The binder covered a largely helical surface of a lytic transglycosylase domain-containing protein from Xanthomonas, where tryptophans, leucines and a tyrosine lay among polar and basic side chains.

Target sequence: MNQDFFPMQFVRGDLVKLAWYAIGVTMMVVSHSAQCVERGRLPTAEREACIASAAAMYAVPAQLIKAYIRTEGGTTGQVSRPNANGSVDMGYMQINTVHLPKLARLGITRERVINDECLNIHIGTYLIHYEVYRPDKRAEPLWVNLASYNSRTPCARFDQAGKPCPNREYQQKLWSNLQKVTQGN

Starting minibinder, 65 residues: MARKKPTDEQIEILVDLLAAEAKHQGYGGVPKEEVRELLEQFGLDDDEEIVEEIARKVREKLAAA

Backbone model:
């Protein structure tokens, strides 16, 4: 994925949806006495509703969202150890800090990405849509674009260096988790 | 070793992924070659009957949406 800037026409359609969702959640928190509610891990029913909402918003299969969640293994309220480039992955769907400048323009703070599990799911689902499904997506095979959530570095670079390609492993983990999610919900 | 035939569950997963892609692109289906490549990527039998079944199910899912 291009981490610096989204194309205006694509960003206008899909990023606007994320902005409206984020605004709606902010308005609810400000107007309600539930200020003391911990935004940690959601109960299963609320999490499922968030996934269904994100799936509908971006027309991404709900089972695919669940498979990415299992593949990423993130924890609401936590960040990863630093990646090689100094970035970290944030919260439930492991949203990379490279996205923070764009998210900040939508009024979405680092703290919210880490701690608001439902918002995190919506951001992650937007990124799946961006990499895999948007009308002007990269002209690559589906399985290549599915792994772009993890990294945009082509496997050819690793193959030329005689090293294992992380995205090839990611593709297989995602496929495995798709099967697990479908079997066990 | 010989490639395994996809289970009905695996076919359903592939149909969902491909139909979502086709819908976003404004297509009423997917080329059989794309179906075959996806099956091969995941080590599954890509016999013509299987490819045609998946492609047909993608078209049906898109028409029902």

The binder's first helix ran from target T182 and W175, past L64, to Y133 and A59, while its second helix lay against target W143 and W175. All structures and changes in binding came from computation, not experiment. Each mutant was made from the working design, the best one up to that point, and compared with it.

## Mutant 1: Q41→H

Binder Q41, in the second helix, rested against target W143 and hydrogen-bonded to both W143 and Q171. With histidine there, the mutant ranked higher and became the working design. H41 kept the same partners. Elsewhere, hydrogen bonds appeared from the binder's L17 backbone to target Y133 and from binder H24 to target H129, while binder Q25 lost one to the target's R134 backbone. The gain may have reflected a small shift in how the binder sat, since the local contacts did not explain it.

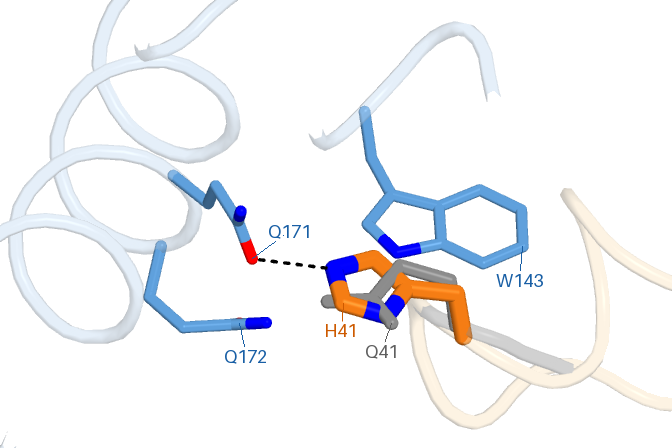
Q41→H beside target W143, Q171 and Q172, with the old side chain gray, the new one orange and target residues blue. Dashes in these pictures mark polar contacts in a single prediction; the text goes by what most predictions agree on, which may be fewer bonds.

## Mutant 2: L17→F

Binder L17, midway along the first helix, touched target L64, and its backbone bonded to target Y133. Phenylalanine was predicted to weaken binding greatly, and leucine stayed. The mutant could not be placed reliably on the target, so its contacts were unknown. The ring was plausibly too bulky for the space that leucine filled.

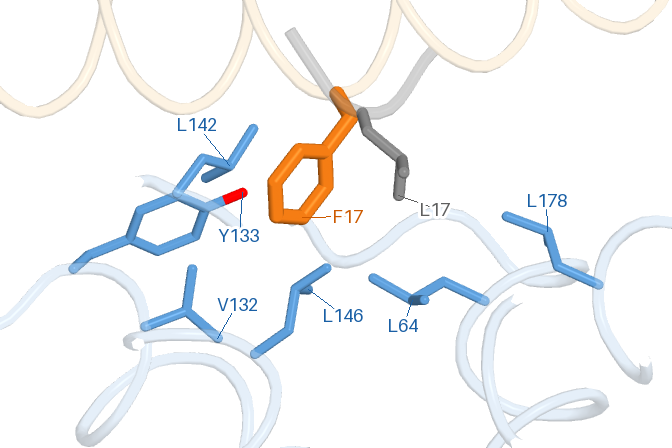
L17→F among target L64, Y133, L142, L146 and L178.

## Mutant 3: Q25→D

Near the end of the first helix, binder Q25 lay against target P135 and R138. The aspartate mutant ranked about the same and was not kept. D25 only grazed P135. Attraction to the nearby arginine may have made up for the shorter side chain's reduced contact.

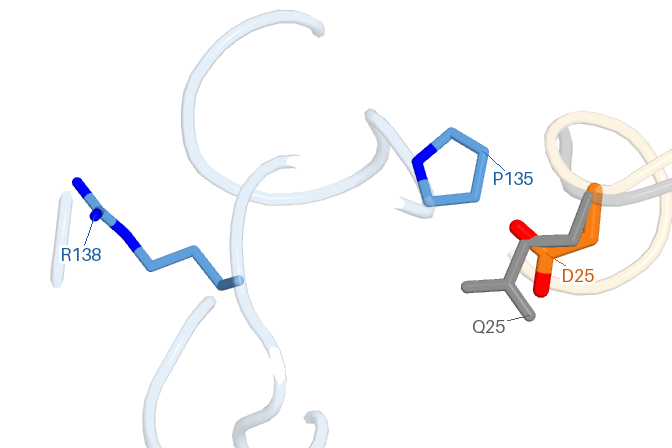
Q25→D near target P135 and R138.

## Mutant 4: L38→T

Binder L38, in the second helix, leaned on target W143. Threonine left predicted binding essentially unchanged, and L38 was retained. T38 scarcely reached the tryptophan, and binder E37 lost its contact with it too, which suggested that neither contact contributed much.

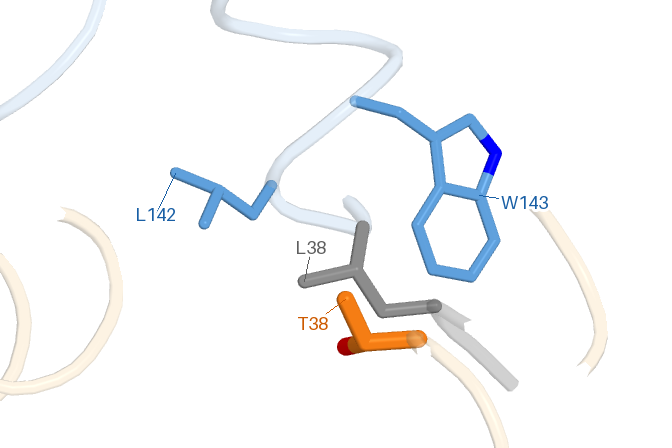
L38→T beside target L142 and W143.

## Mutant 5: Y27→E

In the loop after the first helix, binder Y27 lay against target R138. Glutamate was predicted to strengthen binding, and the edit was carried forward. E27 formed a salt bridge with R138. A negative carboxylate probably complemented this positively charged spot better than the neutral ring had.

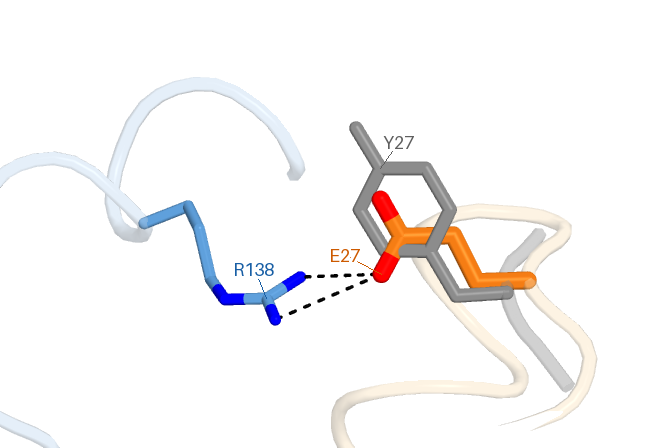
Y27→E next to target R138.

## Mutant 6: Q25→R

In the working design, binder Q25 now hydrogen-bonded to the backbone of target P135, besides touching P135 and R138. The arginine mutant ranked lower and was dropped. R25 brought its positive charge against target R138 and lacked the bond to P135, and the binder's L17 backbone lost its bond to target Y133. Charge repulsion was a likely cause, consistent with the earlier tolerance of aspartate here.

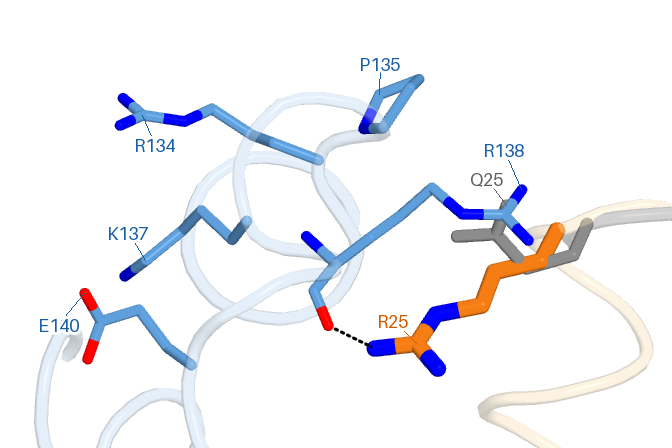
Q25→R with target R134, P135, K137, R138 and E140.

## Mutant 7: A20→F

Binder A20 set its methyl group, on the first helix, against target P61 and Y133. With phenylalanine the design ranked far worse, so alanine remained. F20 reached target A59, V60, P61, L64 and V132, and binder L17 and E21 picked up target L178 and L142, respectively. However, both lost their interactions with target Y133, and binder H24 lost its bond to the target's Y58 backbone. The ring seemed to have levered the helix out of position, at a cost that the added contacts did not repay.

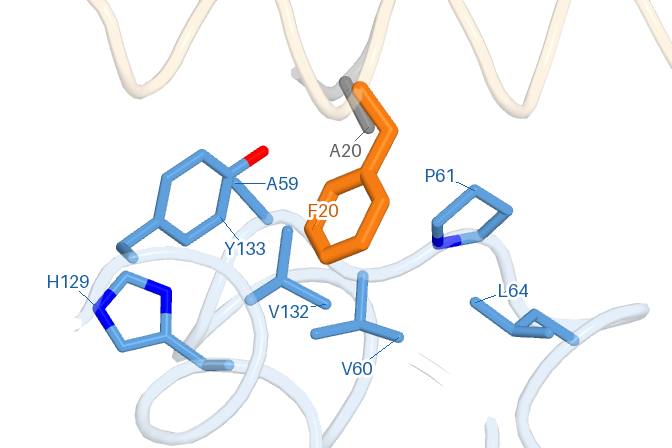
A20→F among target A59, V60, P61, L64, V132 and Y133.

## Mutant 8: H24→M

Binder H24, on the first helix, touched target A59 and Y133 and hydrogen-bonded to target H129 and the Y58 backbone. Methionine was predicted to impair binding severely and was not adopted. M24 touched H129 and Y133 but made neither hydrogen bond, and neighboring binder Q25 came away from target P135. The site apparently needed histidine's polar ring nitrogens, which a flexible, nonpolar chain could not replace.

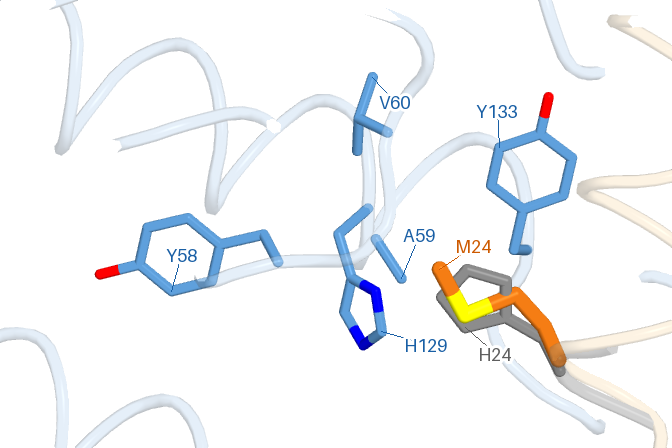
H24→M with target Y58, A59, H129 and Y133.

## Mutant 9: E12→D

Binder E12, on the first helix, only brushed target T182. Shortening it to aspartate made no real difference to the ranking, and glutamate stayed. D12 had no lasting contact with the target, but there had probably been little to lose.

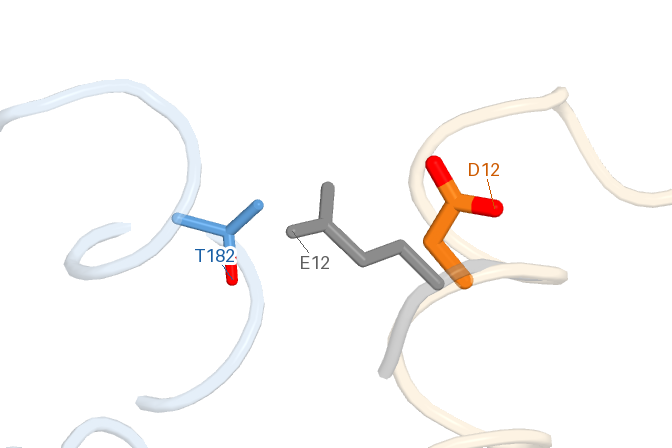
E12→D near target T182.

## Mutant 10: E9→T

Early in the first helix, binder E9 rested on target T182. The threonine mutant ranked better and became the working design. T9 touched both T182 and Q183, and binder E12 settled against T182 as well. An uncharged side chain may have let this end of the helix lie more snugly on the target.

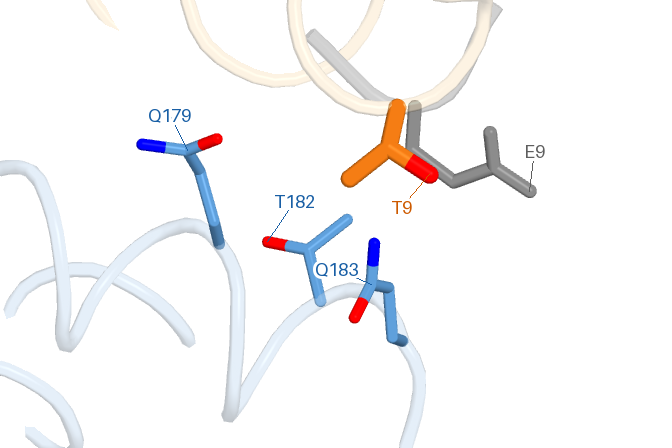
E9→T beside target Q179, T182 and Q183.

## Mutant 11: H41→Q

This edit restored the original glutamine in place of binder H41, which lay on target W143 and bonded to W143 and Q171. Predicted binding held about level, and histidine was kept. Q41 preserved both interactions with W143 but lacked the bond to Q171. Histidine's earlier advantage was thus not evident once binder E27 and T9 were present, and the contacts did not show why.

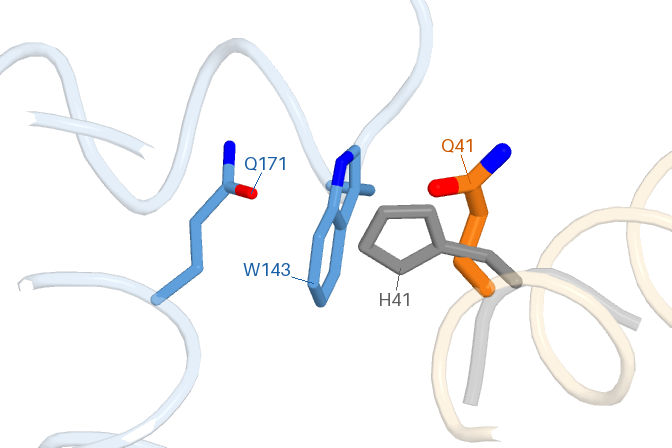
H41→Q beside target W143 and Q171.

## Mutant 12: D45→S

Binder D45 sat in the loop after the second helix, without a persistent partner on the target. The serine mutant ranked much like the working design and was set aside. S45 found no partner either, so the position probably lay too far from the interface to matter.

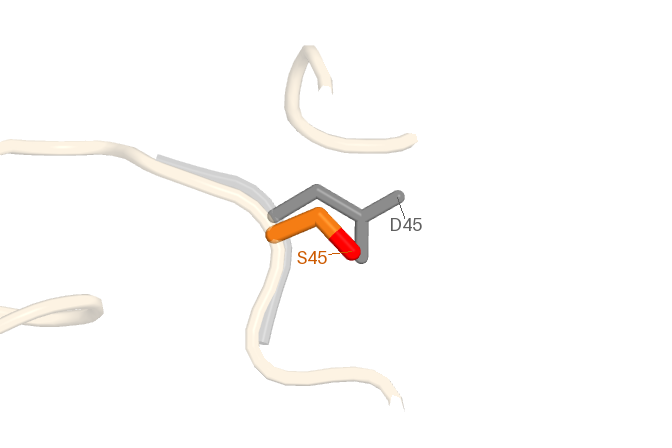
D45→S, with no target residue close enough to be drawn.

## Mutant 13: L17→V

Valine put a smaller side chain where binder L17 met target L64. The edit was predicted to weaken binding and was discarded. V17 kept the backbone bond to target Y133 but touched L142 instead of L64, and binder H41 lost its hydrogen bond to target W143. Taken with the phenylalanine result, this suggested that leucine's length and shape mattered beyond simple hydrophobicity.

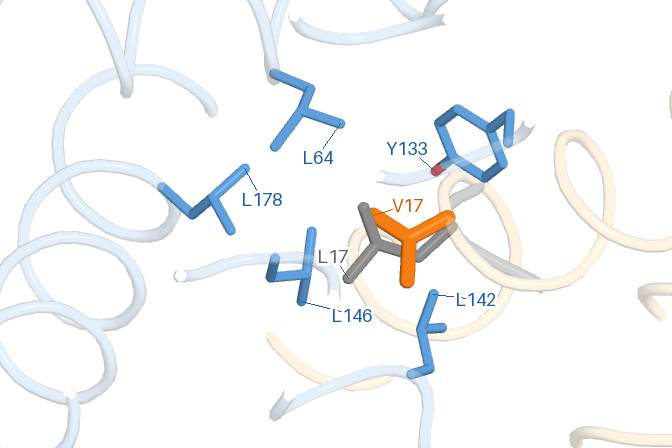
L17→V among target L64, Y133, L142, L146 and L178.

## Mutant 14: E34→S

From the second helix, binder E34 made a salt bridge with target R138. The ranking hardly moved with serine, and E34 stayed. S34 made no stable contact with the target. The lost bridge may have been dispensable because binder E27 already offered that arginine a negative partner.

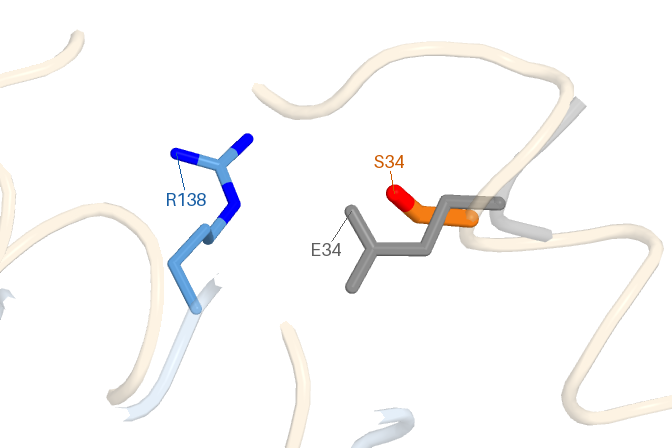
E34→S near target R138.

## Mutant 15: L17→W

Tryptophan replaced binder L17, which still met target L64 through its side chain and Y133 through its backbone. This mutant ranked far lower, leaving the working design unchanged. No trustworthy bound arrangement emerged. As with phenylalanine, crowding was the likely reason, whereas valine had probably been too short.

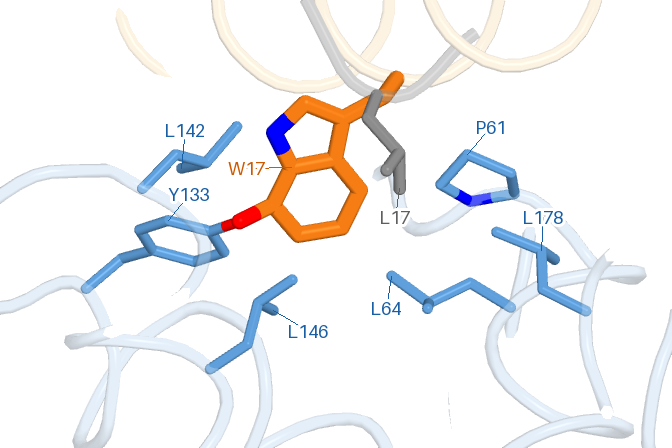
L17→W among target P61, L64, Y133, L142, L146 and L178.

## Mutant 16: T9→Y

Binder T9 lay against target T182 and Q183. Tyrosine was predicted neither to improve nor to impair binding appreciably, and threonine was retained. Y9 touched the same residues despite its bulk. The position seemed to have room to spare, and reaching Q183 or shedding glutamate's charge may have mattered more than size.

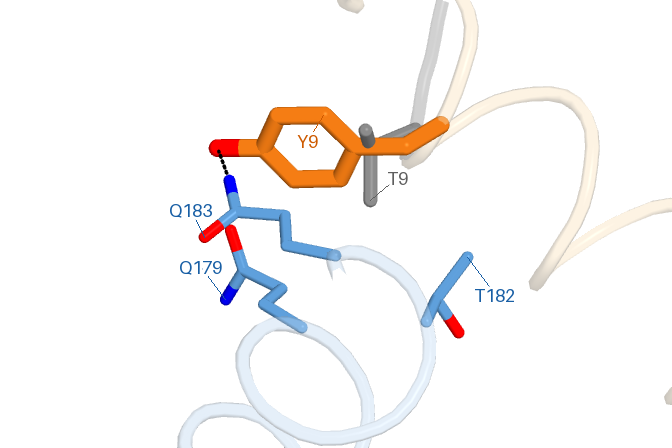
T9→Y beside target Q179, T182 and Q183.

## Mutant 17: D16→R

Binder D16, on the first helix, made only glancing contact with target P61. The arginine mutant ranked worse and was not carried forward. R16 lay against target Q63 and hydrogen-bonded to it, so the contacts did not account for the decline. The reversal of charge, or the cost of immobilizing a long side chain, may have outweighed the new bond.

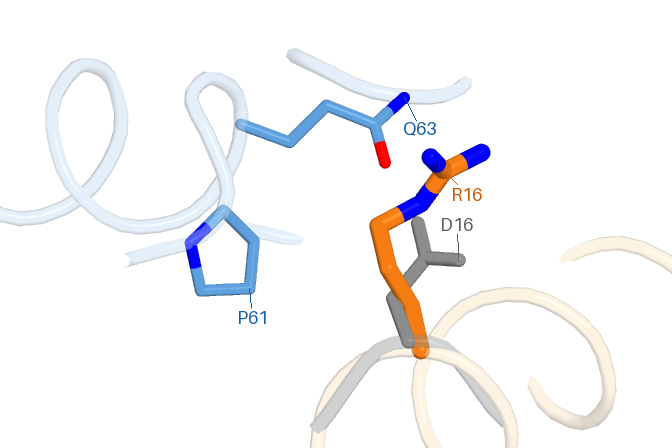
D16→R near target P61 and Q63.

## The resulting design

The best design overall carried E9→T + Y27→E + Q41→H. It ranked far higher than the starting binder, and its interface was predicted with confidence.

Final sequence: MARKKPTDTQIEILVDLLAAEAKHQGEGGVPKEEVRELLEHFGLDDDEEIVEEIARKVREKLAAA

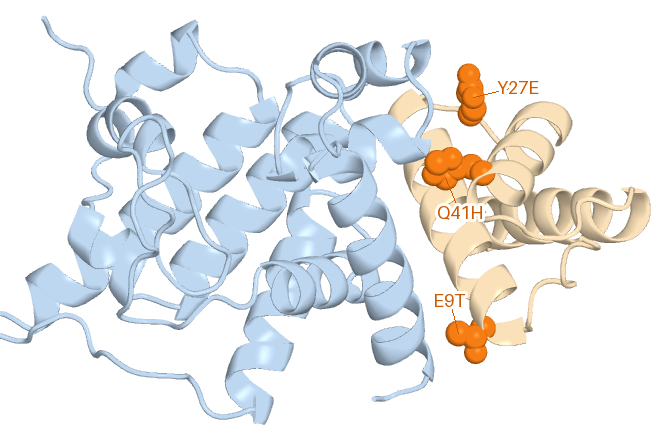
The final complex, with the target pale blue, the binder pale orange and the side chains changed by E9→T + Y27→E + Q41→H as orange spheres.

## What the target wanted from a binder

The predictions favored a close fit along the binder's first helix: leucine at 17 against target L64, a small side chain at 20 against target P61 and Y133, and histidine at 24 bonding to target H129 and the Y58 backbone. Binder Q10, I13, L14, F42 and L44 covered target W175 in both the starting and final models, although no edit tested them.

Around this core, the predictions favored an acidic residue at binder position 27, facing target R138, and an uncharged threonine or tyrosine at 9, beside target T182 and Q183. At binder position 41, histidine bonded to target W143 and Q171 and ranked better at first, though glutamine later did about as well. Binder positions 12, 34, 38 and 45 each tolerated the one edit tried.

The edits to avoid, by these predictions, were aromatic bulk at binder position 17 or 20 and methionine at 24, followed by valine at 17 and arginine at 16 or 25.